The target was the ascorbate-specific phosphotransferase enzyme IIB component from bacteria: MKTKVNILFVCGYGVGSSVMLQSVVQKALKKYSFEFEMEHTAAGEVGGFTGWADIYAISKKLIDVVSLDAGHGQYLIPIENIMDGETIGRQINEVVEAHFPEIISRT

The starting design was a minibinder of 87 residues: SNPYLDRFVELFVQLADLLESGESDEDYERLSRLIEESVSTVRDFLIKNGLIKPGDNVEFLDMFEMFMKALGVSQREFERMINRLRQ

Predicted starting complex, target first:
């Protein structure tokens, strides 16, 4: 039974930018009622996560260089500004409400 | 070593540790402060070195690229600095 949403971030040229994005999103998701896990990867390594990721959060600057054929049940969120956690968090919640309602917490 | 890089690395380690263990409302406030300090550290370096102006609206990803390029630090070197502090 699925209990968490697995979120993969692809946002930049290194670990530093990915941790900042995860930090911003962790803060923004605090107000929502679902459990999640977050991972990050480089644009060329996204393929190793296709069995794990439910949501791909990818910087718009990288969309053209990431080869990703998201399968059934996987969703892509293009990120305009990696520091805009409110917008990113809202987009993630919209996907969860629409496509993963079973994981939303009951209180 | 560069004091802005050293400070950013210290903040980065604290952020990474908090993401692995953060469970409380107190962690939310600390996370917010660490994010703000990390961004300010990078921005302050760029302003001091004339790479951006105060008040410029530059996305963090672009600032971070400028920061690392100006310091001559590769992603691999940055990761080594992080790993030393997290041992």
């Amino acid at each position: 039974m699925k209990t968490k949403v697995n979120i993969l971030f692809v946002c930049g040229y290194g670990v530093g930018s990915s941790v900042m994005l995860q930090s911003v999103v962790q803060k923004a998701l605090k107000k929502y009622s679902f459990e999640f896990e977050m991972e990050h990867t480089a644009a060329g390594e996204v393929g190793g996560f296709t069995g794990w990721a439910d949501i791909y959060a990818i910087s718009k600057k990288l969309i053209d260089v990431v080869s990703l054929d998201a399968g059934h049940g996987q969703y892509l969120i293009p990120i305009e500004n990696i520091m805009d956690g409110e917008t990113i968090g809202r987009q993630i919640n919209e996907v969860v409400e629409a496509h993963f309602p079973e994981i939303i917490s009951r209180t | 070593s560069n004091p802005y890089l050293d400070r950013f690395v210290e903040l980065f380690v604290q952020l990474a540790d908090l993401l692995e263990s953060g469970e409380s409302d107190e962690d939310y406030e600390r996370l917010s402060r660490l994010i703000e300090e990390s961004v300010s550290t990078v921005r302050d370096f760029l302003i001091k070195n004339g790479l951006i102006k105060p008040g410029d609206n530059v996305e963090f990803l672009d600032m971070f690229e400028m920061f690392m390029k100006a310091l001559g630090v590769s992603q691999r070197e940055f990761e080594r600095m992080i790993n030393r502090l997290r041992q």

The site centred on a target helix, with the nonpolar Val15, Gly16, Val19 and Met20 at one end and the more polar Gln22, Ser23, Gln26, Lys27 and Lys30 further along. Beside it lay the target's Lys61 and loops carrying Tyr13, Glu80, Ile82 and Met83. The binder met this surface with four helices. Every structure and outcome described here came from computational prediction, and none was measured. Each variant was compared with its parent, the best design up to that point.

We begin in the binder's fourth helix with Ile82Phe, a replacement predicted to be highly advantageous. The isoleucine had made no lasting contact, whereas the phenylalanine lay against target Val15 and Val19. Its larger ring probably bridged a gap to this hydrophobic patch. Other contacts shifted too, with binder Leu15 now meeting target Val19. This variant became the parent.

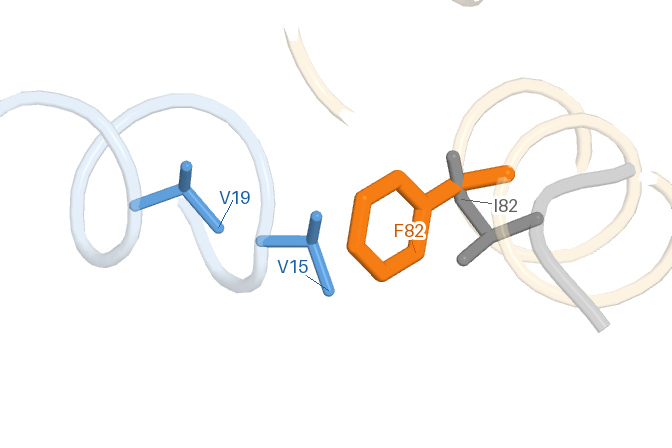
Ile82Phe is shown beside target Val15 and Val19, with the old side chain gray, the new one orange and target residues blue. The close-ups each come from a single predicted structure, whose polar contacts are dashed; the description keeps to bonds found in a majority of the models.

At the same position, Phe82Leu was predicted to be severely damaging. Leucine kept no steady hold on either target valine, much like the original isoleucine. Hydrophobicity alone therefore seemed insufficient without the reach and broad face of the ring.

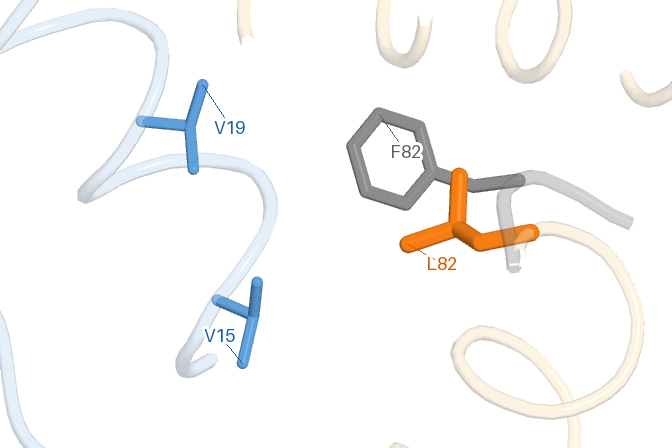
Phe82Leu is shown with target Val15 and Val19.

For Phe82Arg, the prediction was also very damaging. The binder could no longer be placed reliably on the target. Arginine has length, but it would presumably bring a charge against the two valines that the ring had covered.

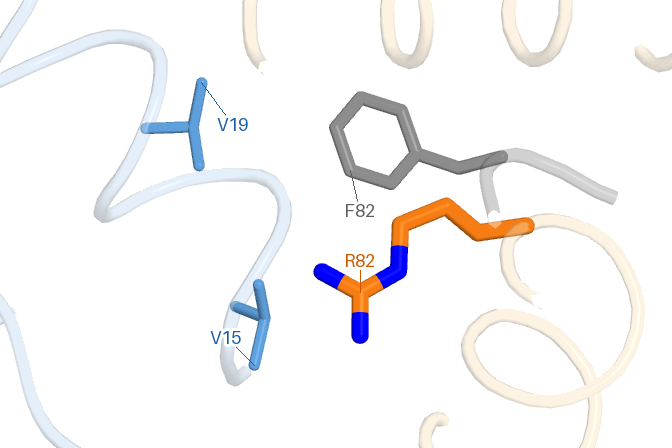
Phe82Arg appears beside target Val15 and Val19.

One turn back along that helix, Glu79Met was predicted to be strongly damaging. The glutamate had rested against target Val15, so a nonpolar methionine might have looked suitable, yet no dependable complex emerged. That contact did not explain the result.

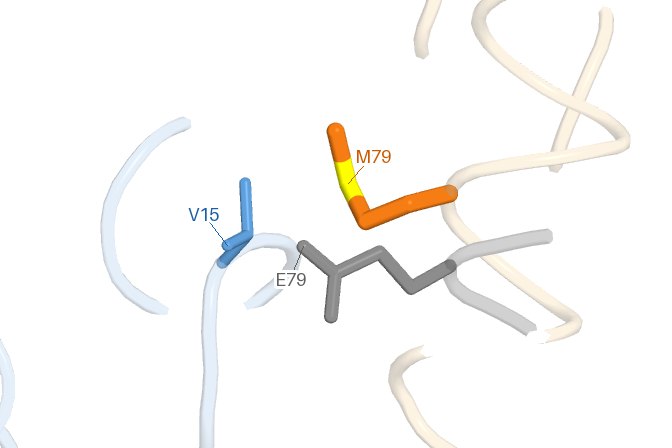
Glu79Met is drawn with target Val15.

In the binder's third helix, Phe60Asp came out as severely damaging in the prediction. The phenylalanine had covered target Met20 and Met83, and without it the binding arrangement became uncertain. A short, charged side chain that prefers water was probably a poor partner for two methionines.

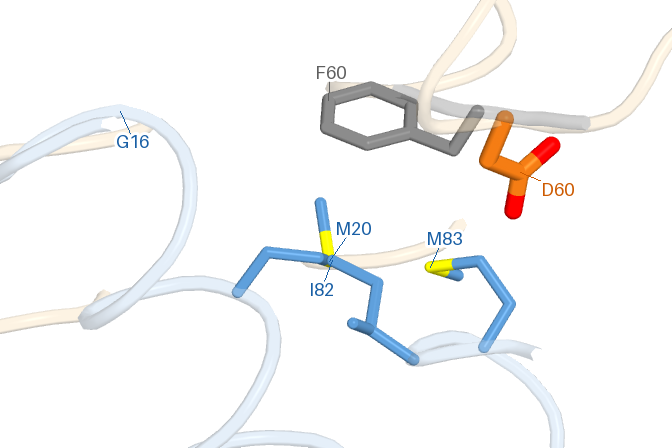
Phe60Asp is laid onto the parent's pose, near target Gly16, Met20, Ile82 and Met83.

Ala16Phe, in the binder's first helix, was predicted to be highly damaging. Alanine had only grazed target Val19, and the variant had no convincing placement. There may have been too little room for a rigid ring.

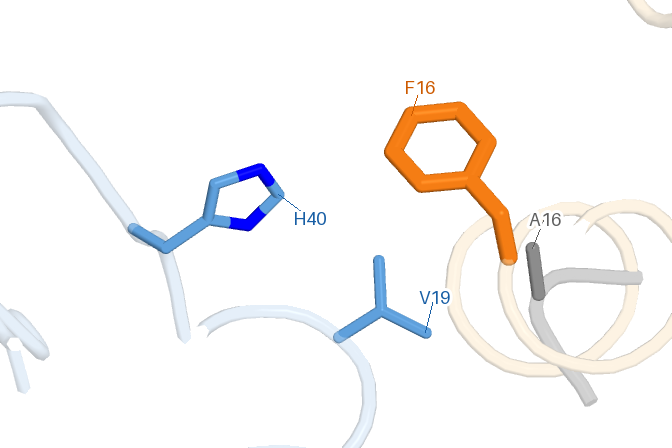
Ala16Phe is shown with target Val19 and His40.

Ala16Gln was predicted to be advantageous. Glutamine brushed target Val19 as lightly as alanine had, so the contacts left the gain unexplained. Perhaps a flexible, polar side chain could turn toward water at this edge, where a ring could not. The replacement joined Phe82 in the new parent.

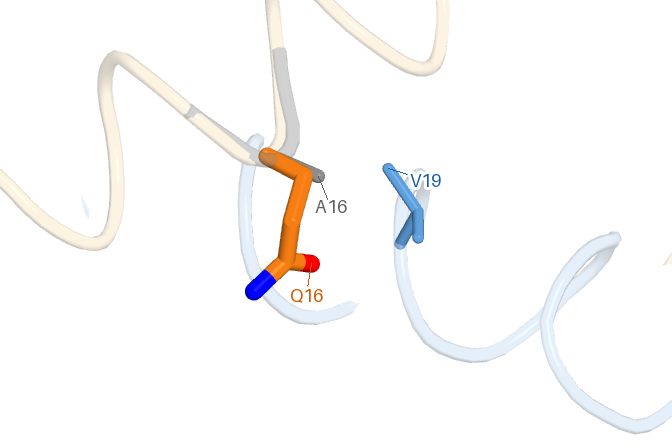
Ala16Gln appears next to target Val19.

A turn away, Phe12Gln also registered as advantageous in the prediction. Phenylalanine had touched target Gly16, Val19 and Met20, of which glutamine kept only Met20. Elsewhere, binder Ser38 met target Met20, binder Phe64 met target Tyr13, and binder Asp62 regained a salt bridge to target Lys61, while binder Leu61 left target Ser17. Removing the ring may have let the whole binder settle better. This variant became the parent.

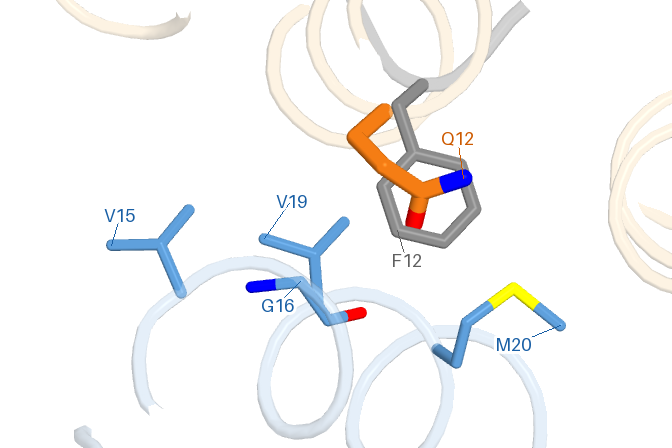
Phe12Gln is shown with target Val15, Gly16, Val19 and Met20.

Glu59Thr, in the loop before the binder's third helix, was predicted to be very damaging. The glutamate had merely skimmed target Glu80, and threonine made no consistent contact. So faint a contact, between like charges, hardly accounted for so large an effect.

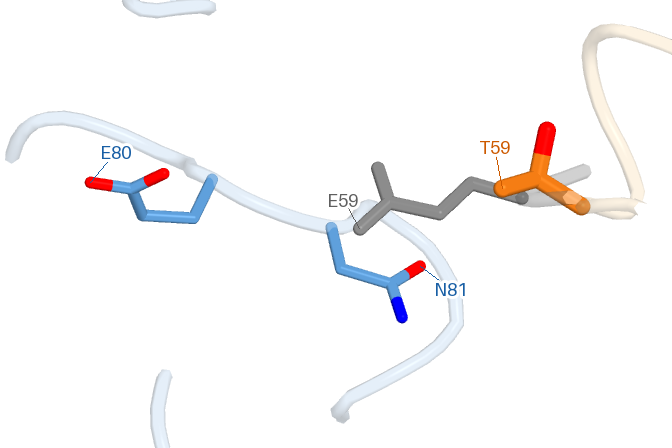
Glu59Thr is drawn near target Glu80 and Asn81.

Back in the first helix, Gln12Ala was predicted to be tolerated, with little change either way. Alanine gave up target Met20 and only brushed Val19, while binder Gln16 closed against that valine. This suggested that the earlier gain owed more to removing phenylalanine than to adding glutamine. The parent kept Gln12.

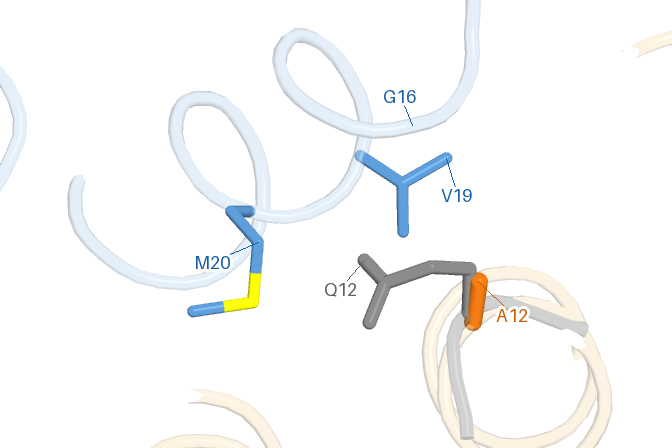
Gln12Ala appears with target Gly16, Val19 and Met20.

The prediction for Glu59Ser was damaging, though less so than for threonine. Serine lost the faint touch on target Glu80, and the salt bridge from binder Asp62 to target Lys61 disappeared. The loop might have helped to position the start of the third helix.

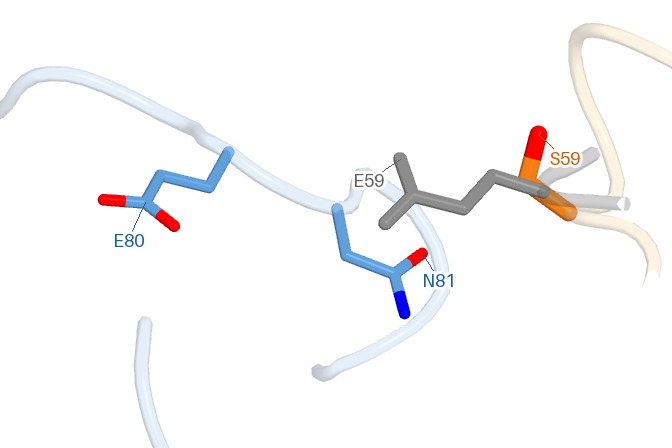
Glu59Ser is shown near target Glu80 and Asn81.

In the binder's second helix, Leu31Gln was predicted to be severely damaging. Leucine had fitted against target Ser23, Gln26 and Lys27. Glutamine instead formed hydrogen bonds to Ser23 and Gln26, and binder Ser32 lost its packing against target Lys27. The new bonds, which compete with water, apparently could not repay the lost nonpolar fit.

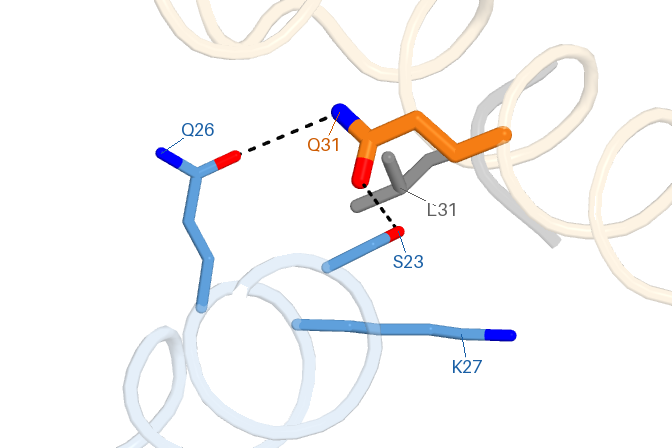
Leu31Gln is drawn with target Ser23, Gln26 and Lys27.

Ile35Tyr, one turn further on, had a strongly damaging predicted effect. Isoleucine had nestled against target Ser23 and Val24, whereas the tyrosine variant gave no trustworthy complex. The long ring and its hydroxyl probably did not fit between the helices.

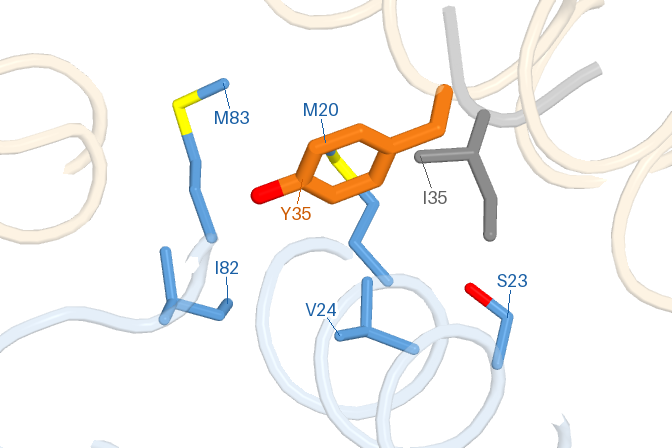
Ile35Tyr appears among target Met20, Ser23, Val24, Ile82 and Met83.

Ser32Asp was predicted to be tolerated, leaving the design about level with its parent. A hydrogen bond to target Lys27 became a salt bridge, and the packing against that lysine remained. Either polar partner seemed adequate, perhaps because water weakens charge pairs at a surface. Ser32 stayed.

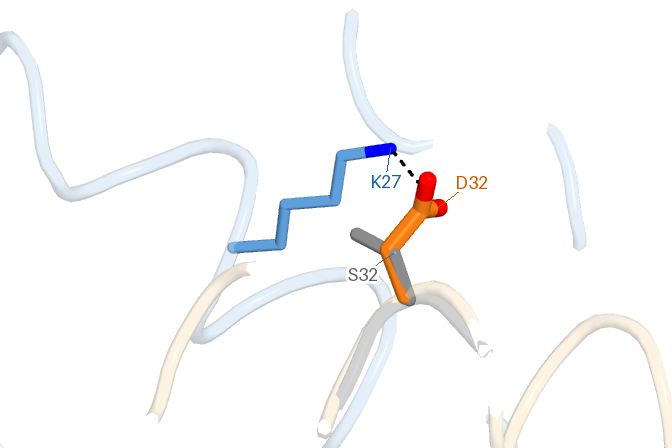
Ser32Asp is shown beside target Lys27.

With Leu19Lys, in the first helix, the predicted effect was highly damaging. Leucine had lain across target Gln22, Ser23 and Gln26. Lysine formed a hydrogen bond to Gln22 and touched Gln26 and Met38 of the target, but left Ser23, and binder Leu31 lost target Gln26. As at position 31, this polar stretch seemed to prefer a compact hydrophobic partner.

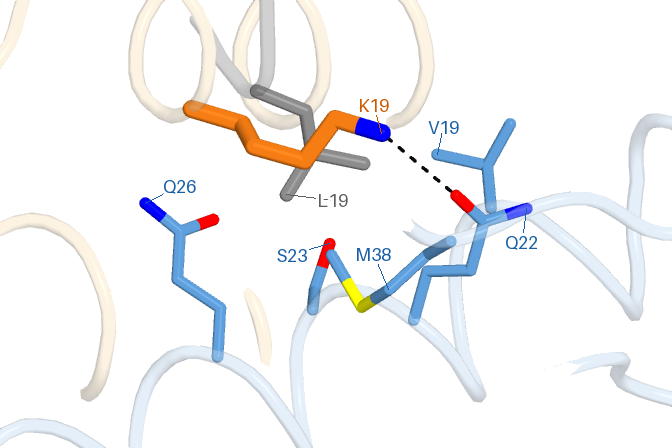
Leu19Lys is drawn with target Val19, Gln22, Ser23, Gln26 and Met38.

Ser38Leu, in the binder's second helix, was predicted to be very damaging. Both side chains touched target Met20, but with leucine present, binder Gln12 moved from that methionine to target Gly16 and Val19, and binder Phe82 lost Val19. The extra bulk may have displaced its neighbours and spoiled a valuable contact.

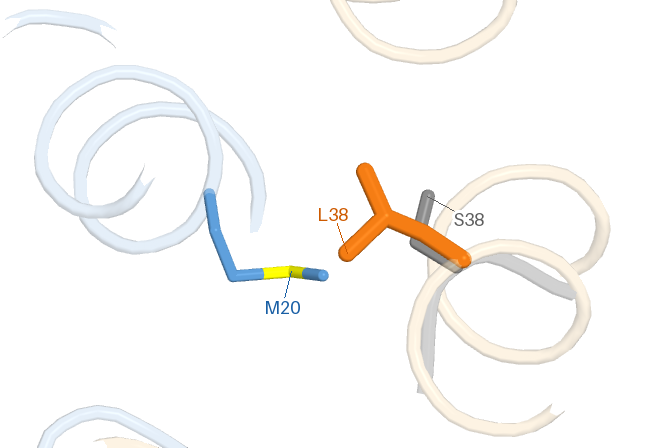
Ser38Leu appears next to target Met20.

Glu59Asp was predicted to be tolerated, with essentially no change, and the parent kept Glu59. Aspartate grazed target Asn81 in place of Glu80. Since both acids served and both neutral replacements did worse, negative charge seemed to matter more here than any direct contact.

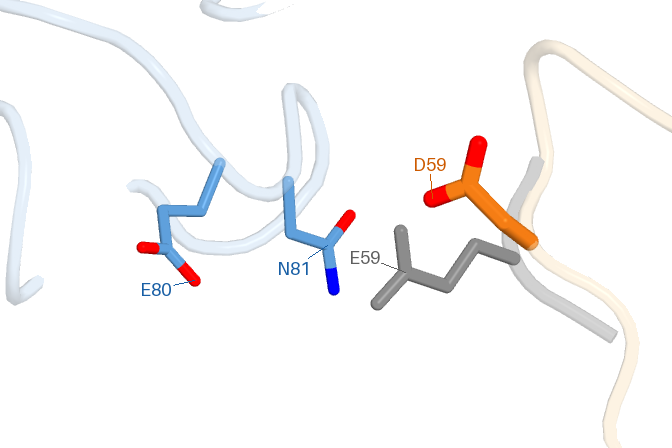
Glu59Asp is shown near target Glu80 and Asn81.

The best design overall carried Ile82Phe, Ala16Gln and Phe12Gln, a combination predicted to be highly advantageous over the start, with a confidently modelled interface: SNPYLDRFVELQVQLQDLLESGESDEDYERLSRLIEESVSTVRDFLIKNGLIKPGDNVEFLDMFEMFMKALGVSQREFERMFNRLRQ

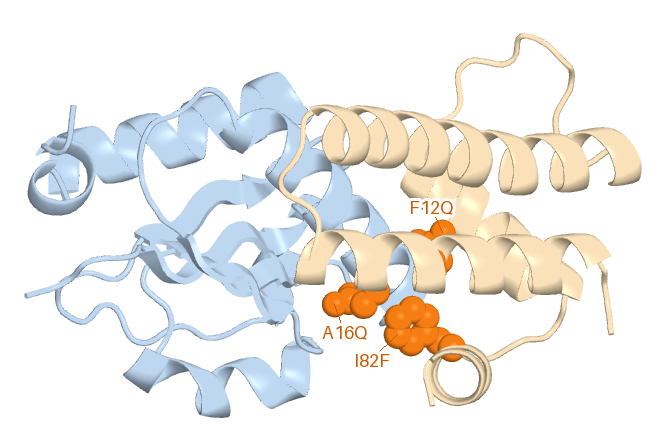
The whole final complex is shown with the target pale blue, the binder pale orange and the side chains that differ from the start as orange spheres.

So what did this target want from a binder? The predictions favored well-fitted hydrophobic side chains along its helix: binder Phe82 over target Val15 and Val19, binder Phe60 over target Met20 and Met83, and the binder's aliphatic Leu19, Leu31 and Ile35 along the target stretch from Gln22 to Lys27. Around that core, they favored glutamine at binder position 16, glutamine or alanine at 12, a small serine at 38, an acid at 59 and the original glutamate at 79. Serine or aspartate at binder position 32 suited target Lys27 about equally.

The predictions argued against charged or polar residues in the hydrophobic core, even where they added hydrogen bonds, and against a smaller side chain at binder position 82. They also disfavored aromatic rings at 12, 16 and 35 and added bulk at 38. Among these variants, a new ring helped only where it appeared to have a gap to fill and a nonpolar surface to reach.